Interviewer: A phenylalanine on one of the target's helices stands out at this site, close to a loop carrying a glycine and a methionine. The target is bacterial redox-active disulfide protein 2, possibly just one domain of it, and the binder is a 92-residue miniprotein.

Target sequence: MVRKKKEQGIKILGSGCSKCLALEKSAREALAELNVEENIDYITDFSQIASYGVMSTPALVVNRKVVSYGKVLNKDEVKELLEQNGIN

Starting binder: SPDDREGEQIVRDFLSFARRLERYIKSEREREEIVRNALDNARDALLRAPGADFDKLVRMAERFARAESGFVARSLRSLIRVIREVKRELNN

Backbone model:
């Protein structure tokens, strides 16, 4: 039980680019539409990003799974991915 | 085609990624583990681009591998194997 919070949630890998900010906006809009209170962690460290095997940013991680990388998703696409991966 | 562009981007991104791993991740064991994860992600992405010219992707990756050495070249040869495996899987 103690480790559940560290493994759950939403991460965005990458920072400082317009695509990363657009993905964050889409993810926040999706969470608001689902009426879900979930923190979004930004991971900017290369070693941490690399450990996911992500070759290009931005990337979306849901519950430790890379569900998208190398592209910006709109709100509806993020919402579907969140629901498919247990955030609803 | 969109699938050709996607496949070519995957190969270019993989080359850049392998070079960055060599520069910033000094443990060979750690680099190999990360590359395995990257190869899994690349396989999934290529399966979603079935219209790509996989023979062209192999030739592109082979050209890159000849221009590299050590870890980067070995990683590219692993990517070539993945591209060929995906091609076979898509052809049934």
């Amino acid at each position: 039980m103690v480790r559940k919070k560290k493994e759950q949630g939403i991460k965005i890998l990458g920072s400082g680019c317009s695509k990363c900010l657009a993905l964050e906006k889409s993810a926040r809009e999706a969470l608001a539409e689902l009426n879900v209170e979930e923190n979004i962690d930004y991971i900017t460290d290369f070693s941490q990003i690399a450990s996911y095997g992500v070759m290009s940013t931005p990337a979306l991680v849901v519950n430790r799974k890379v569900v998208s990388y190398g592209k910006v998703l709109n709100k509806d696409e993020v919402k579907e991915l969140l629901e498919q991966n247990g955030i609803n | 085609s969109p699938d050709d562009r996607e496949g070519e981007q995957i190969v270019r991104d993989f080359l850049s990624f392998a070079r960055r791993l060599e520069r910033y991740i000094k443990s060979e064991r750690e680099r190999e583990e990360i590359v395995r994860n990257a190869l899994d992600n690349a396989r999934d992405a290529l399966l979603r681009a079935p219209g790509a010219d996989f023979d062209k992707l192999v030739r592109m990756a082979e050209r890159f591998a000849r221009a590299e050495s050590g870890f980067v070249a070995r990683s590219l040869r692993s990517l070539i194997r993945v591209i060929r495996e995906v091609k076979r899987e898509l052809n049934n």

How do they meet?

Designer: The binder's first helix lies against that phenylalanine, F46, and reaches the target's M55. Its second helix runs past the target's A50 to G53 and on to Y69, on a strand. Structures and outcomes alike are model predictions, so experiments could tell a different story.

Interviewer: The binder's E30, on helix 2, has no lasting contact with the target. Is E30R favourable or unfavourable for binding?

Designer: Neither; the prediction looks neutral. Arginine only grazes the target's S47 and S51, probably too lightly to matter. The starting design remains the current lead.

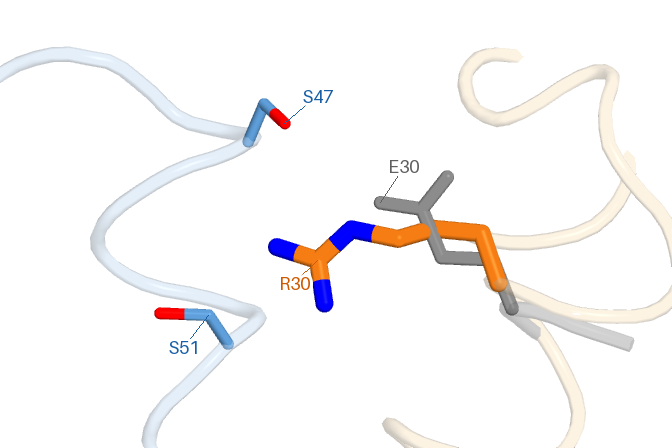
E30R near the target's S47 and S51, with the old side chain in gray, the new one in orange and target residues in blue. Throughout, dashed lines are the polar contacts of just the one model drawn; some don't hold up in repeat predictions, and the text doesn't count them.

Interviewer: Y24, on binder helix 1, rests against the target's F46. Does Y24E push affinity up or down?

Designer: Up, in the model. Glutamate still touches F46, and the binder's F17 now reaches that ring too. Perhaps removing the bulky tyrosine lets the helix settle more closely around it. This candidate becomes the current lead.

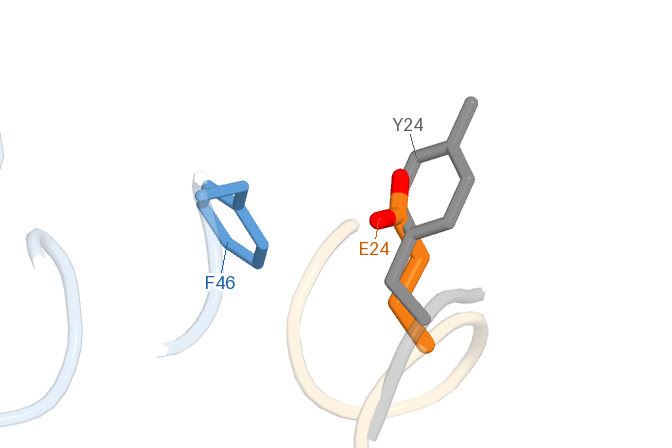
Y24E beside the target's F46.

Interviewer: N41, on binder helix 2, hydrogen-bonds to the backbone of the target's Y52 and G53. It also leans on Y69 and bonds to it through its own backbone. Does N41L make the binder stickier?

Designer: Yes, it is predicted to be stickier. Those hydrogen bonds go, but leucine nestles against the target's G53, V54, V66 and Y69. That patch is largely nonpolar, so covering it with hydrocarbon plausibly outweighs the lost bonds. N41L joins Y24E in the current lead.

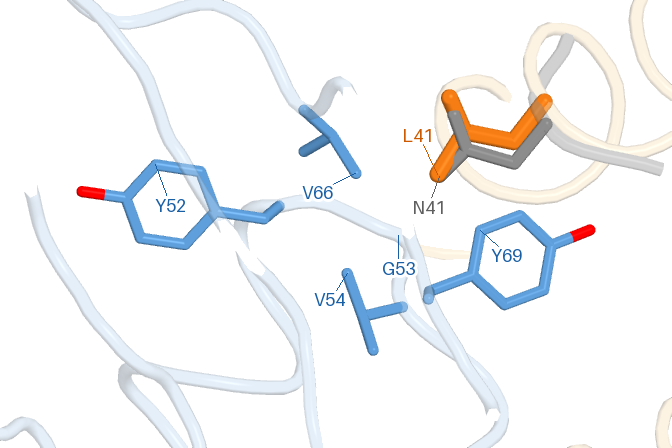
N41L among the target's Y52, G53, V54, V66 and Y69.

Interviewer: R12, on binder helix 1, makes no sustained contact with the target. With R12E, is binding tightened or loosened?

Designer: Seemingly neither, by the prediction. Glutamate finds no partner either, which likely explains why reversing the charge matters so little. R12 stays.

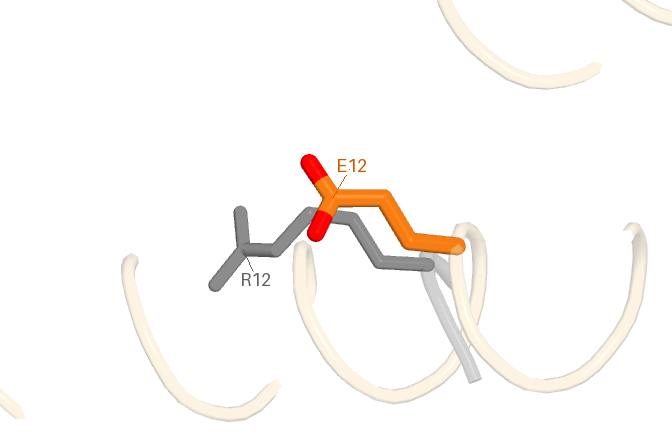
R12E, with no target residue close enough to be drawn.

Interviewer: The binder's E24 sits against the target's F46. Up, down or flat for E24D?

Designer: Flat, as computed. The shorter aspartate still reaches F46, and the binder's I34 picks up the target's S51 without evident benefit. Exact length seems unimportant here, and E24 stays.

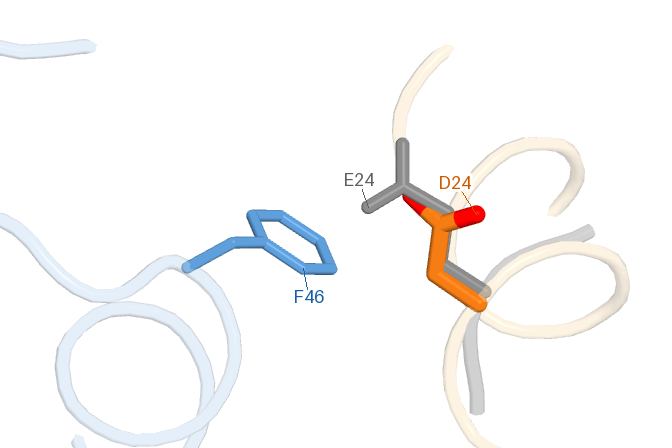
E24D next to the target's F46.

Interviewer: I25, in the binder loop after helix 1, lies against the target's F46 and S47. Does I25E bring stronger binding than the current lead has?

Designer: No, predicted binding weakens sharply. Glutamate has no stable hold on the target, and the binder's L21 loses F46 too. New contacts elsewhere, including a hydrogen bond from the binder's K26 to the target's S47, don't compensate. A carboxylate probably prefers water to the ring that isoleucine covered. I25 is kept.

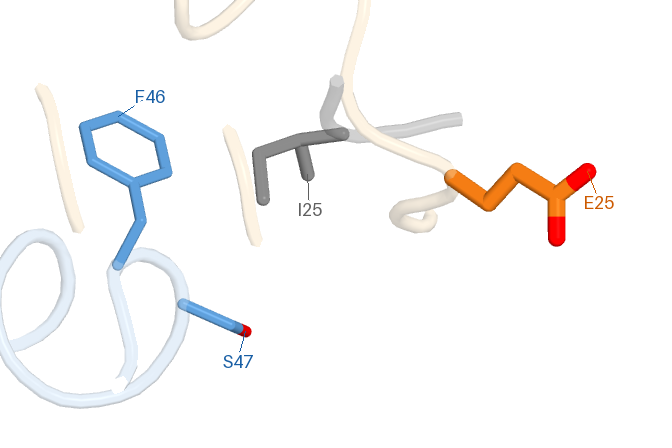
I25E with the target's F46 and S47.

Interviewer: N37, on binder helix 2, hydrogen-bonds to the backbone of the target's S51. Is N37K favourable or unfavourable?

Designer: Favourable, the model says. Lysine keeps that bond and also lies along the target's Y52. The binder's I34 gains the target's S51, and the backbone bond from position 41 to Y69 returns. Lysine's long stem can probably cover the tyrosine while its tip serves the backbone. The current lead now carries Y24E, N41L and N37K.

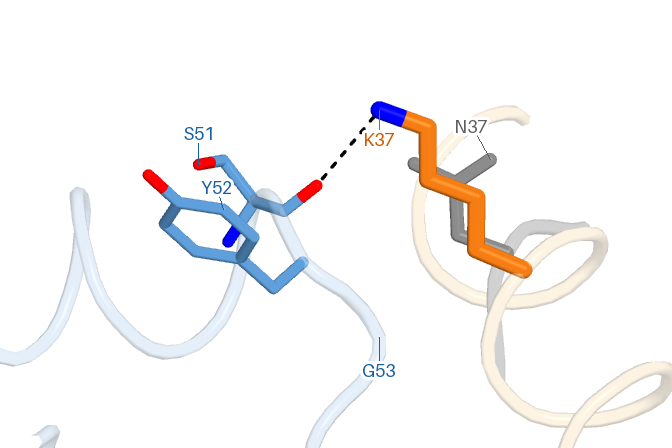
N37K alongside the target's S51, Y52 and G53.

Interviewer: R20, on binder helix 1, flanks the target's F46. Which way does R20W move affinity?

Designer: Down, according to the prediction. Tryptophan touches the target's F46 and A50, but the binder's F17, L21 and E24 all lose F46. One large, rigid ring seems to displace a well-fitted group of neighbours. R20 stays.

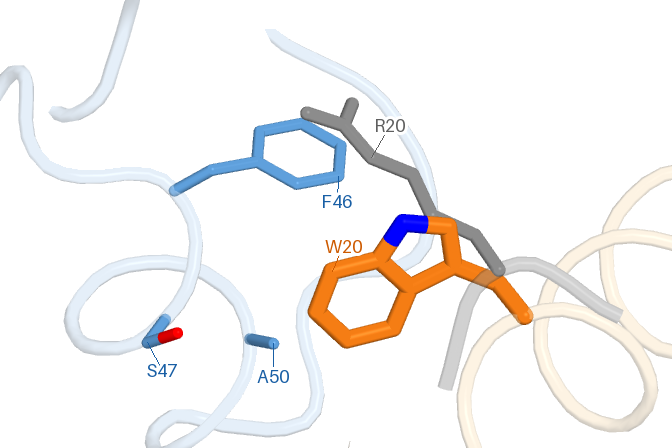
R20W near the target's F46, S47 and A50.

Interviewer: A38, on binder helix 2, is tucked against the target's G53 and M55. Is the binder any stickier with A38V?

Designer: No, it is expected to be less sticky. Valine touches the same residues, and the binder's D13 gains M55, but I34 loses the target's S51 and L41 loses its V66. Glycine allows a very close approach, so the extra bulk may prop the helix away. Alanine stays.

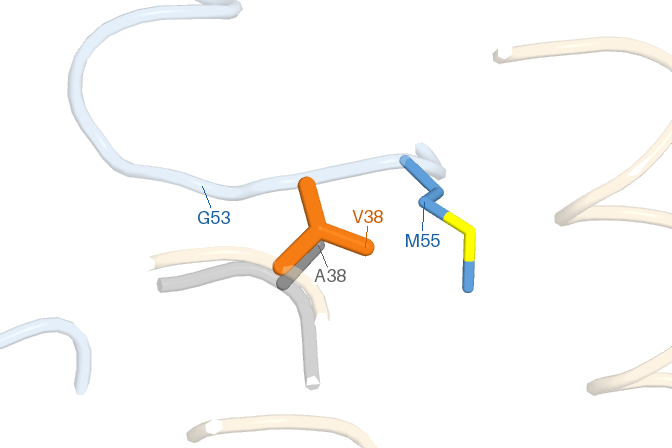
A38V against the target's G53 and M55.

Interviewer: The binder's K37 bonds to the backbone of the target's S51 and lies along Y52. Does K37R tighten or loosen binding?

Designer: Neither, in the model. Arginine makes the same contacts, suggesting that either long, positively charged side chain can do the job. The current lead keeps lysine.

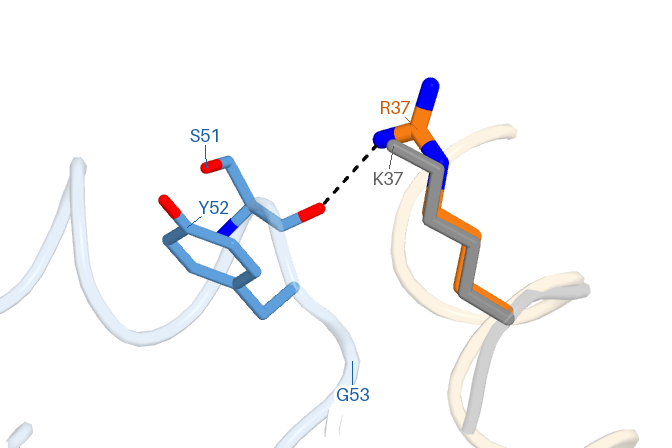
K37R with the target's S51, Y52 and G53.

Interviewer: L21, on binder helix 1, presses on the target's F46. Up, down or flat for L21A?

Designer: The prediction is down. Alanine hardly reaches F46, and the binder's I34 slips off the target's S51. Trimming the leucine probably leaves part of the ring uncovered, so L21 is retained.

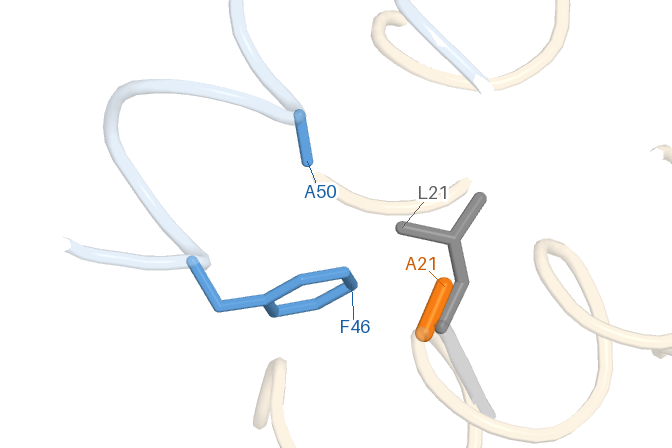
L21A near the target's F46 and A50.

Interviewer: Back to the binder's R20, which borders the target's F46. Does R20H give stronger binding than the current lead?

Designer: No, modelled binding weakens. Histidine still touches F46, so the contacts don't explain the drop. With both histidine and tryptophan falling short, arginine's flexibility or charge may matter. It stays.

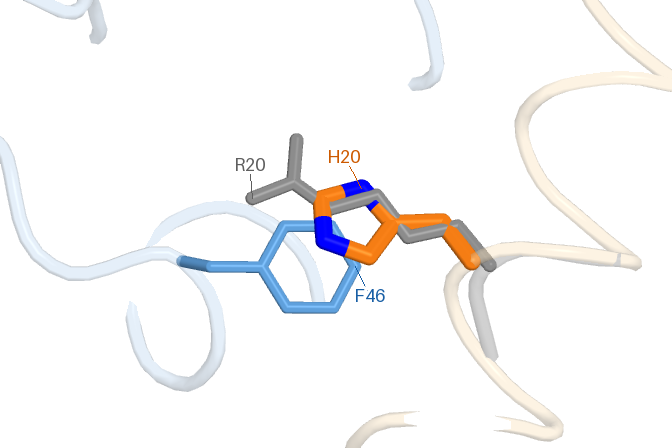
R20H beside the target's F46.

Interviewer: A42, on binder helix 2, only brushes the target's M55 and Y69. Is A42S favourable or unfavourable?

Designer: Neither; it is predicted to be neutral. Serine brushes the same residues, and the binder's D13 gains M55. This marginal position apparently has room for a small hydroxyl. The current lead is unchanged.

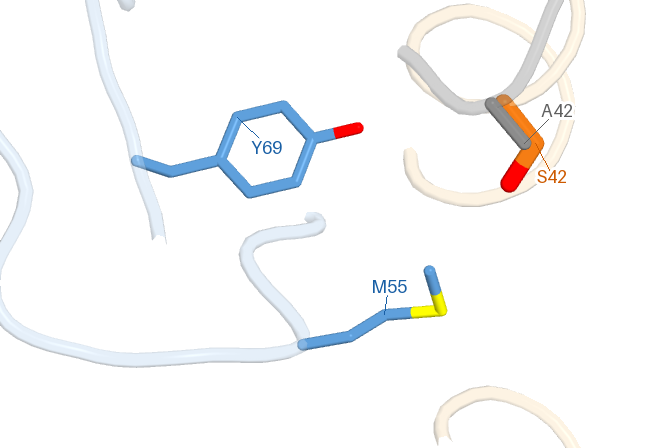
A42S near the target's M55 and Y69.

Interviewer: The binder's E24 touches the target's F46. Would E24M send affinity up or down?

Designer: Neither direction, the model suggests. Methionine contacts F46 too. Since glutamate, aspartate and uncharged methionine fare alike, the earlier gain probably came from losing tyrosine rather than adding a negative charge. E24 remains.

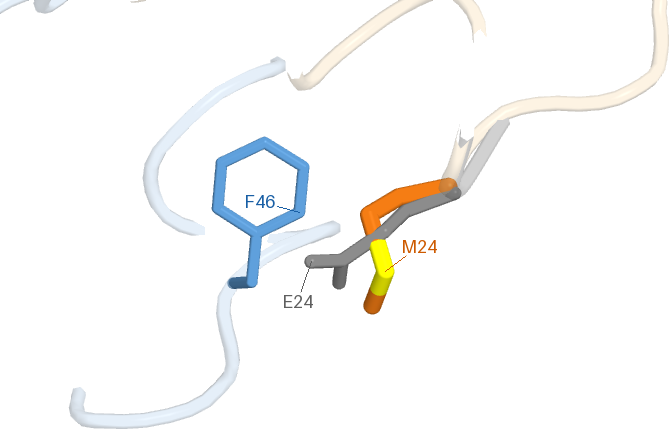
E24M against the target's F46.

Interviewer: The binder's A38 faces the target's G53 and M55. Does A38Q make it stickier?

Designer: No, far less sticky in the prediction. Glutamine keeps those contacts, but the binder's F17 loses the target's V54, and L41 loses both V66 and its backbone bond to Y69. A new hydrogen bond from the binder's E30 to the target's S47 doesn't make up for that. A longer, polar side chain likely wedges the surfaces apart. A38 is kept.

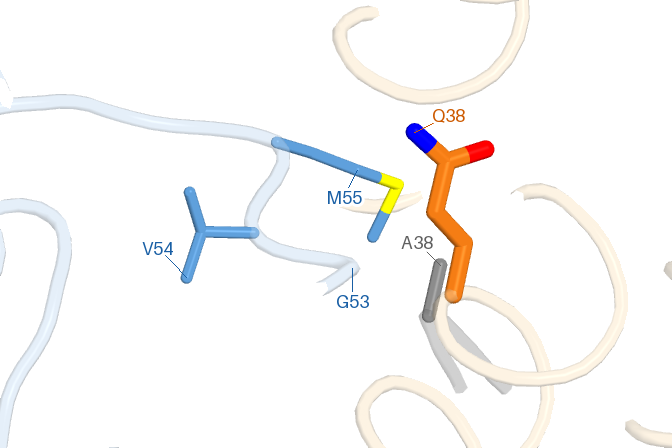
A38Q with the target's G53, V54 and M55.

Interviewer: And A38W, replacing that same alanine against the target's G53 and M55: tightened or loosened?

Designer: Greatly loosened, by the look of the prediction. The model cannot place this candidate on the target with any confidence, so there are no contacts to trust. Too much bulk is the likely cause, consistent with valine and glutamine. The current lead stands.

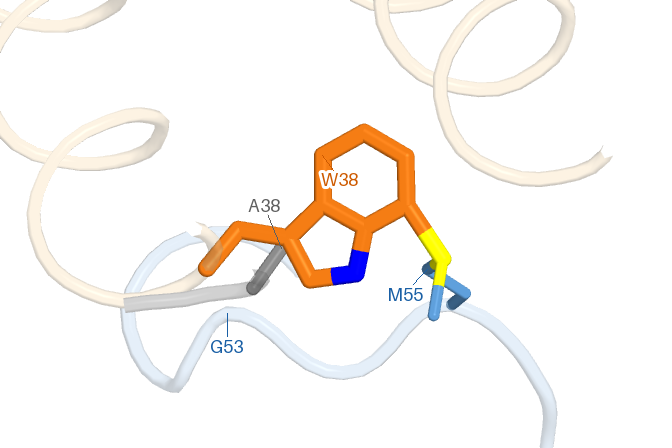
A38W with the target's G53 and M55.

Interviewer: Which design comes out best overall?

Designer: The one carrying Y24E, N37K and N41L. It is predicted to bind far better than the starting design, and its interface is modelled with confidence.

Final binder: SPDDREGEQIVRDFLSFARRLEREIKSEREREEIVRKALDLARDALLRAPGADFDKLVRMAERFARAESGFVARSLRSLIRVIREVKRELNN

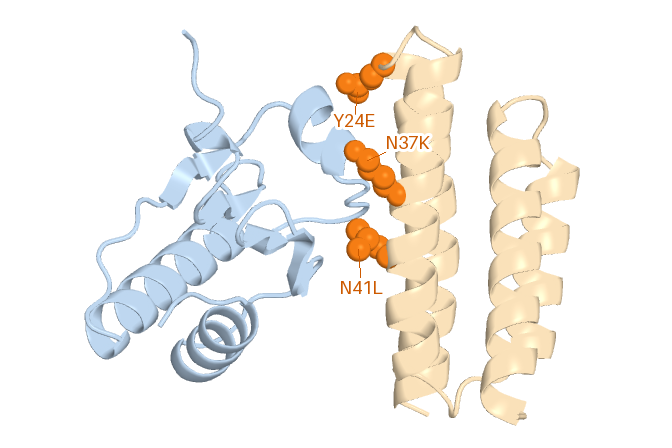
The whole final complex, with the target in pale blue, the binder in pale orange and the side chains that differ from the start as orange spheres.

Interviewer: So what does this target want from a binder?

Designer: The predictions favour surrounding the target's F46 with nonpolar side chains at binder positions 21 and 25, backed by arginine at 20. Position 24 accepts glutamate, aspartate or methionine. The binder's F14 and F17 cover the target's M55, and I34 sits on its A50 and S51, though no candidate tests those residues.

On binder helix 2, the predictions favour lysine or arginine at 37 for the target's S51 backbone and Y52, a small alanine at 38 against G53 and M55, and leucine at 41 for the patch formed by V54, V66 and Y69. The substitutions at binder positions 12, 30 and 42 make little difference.

They argue against the ringed side chains tried at 20 and 24, against trimming 21 to alanine, and above all against glutamate at 25 or added bulk at 38.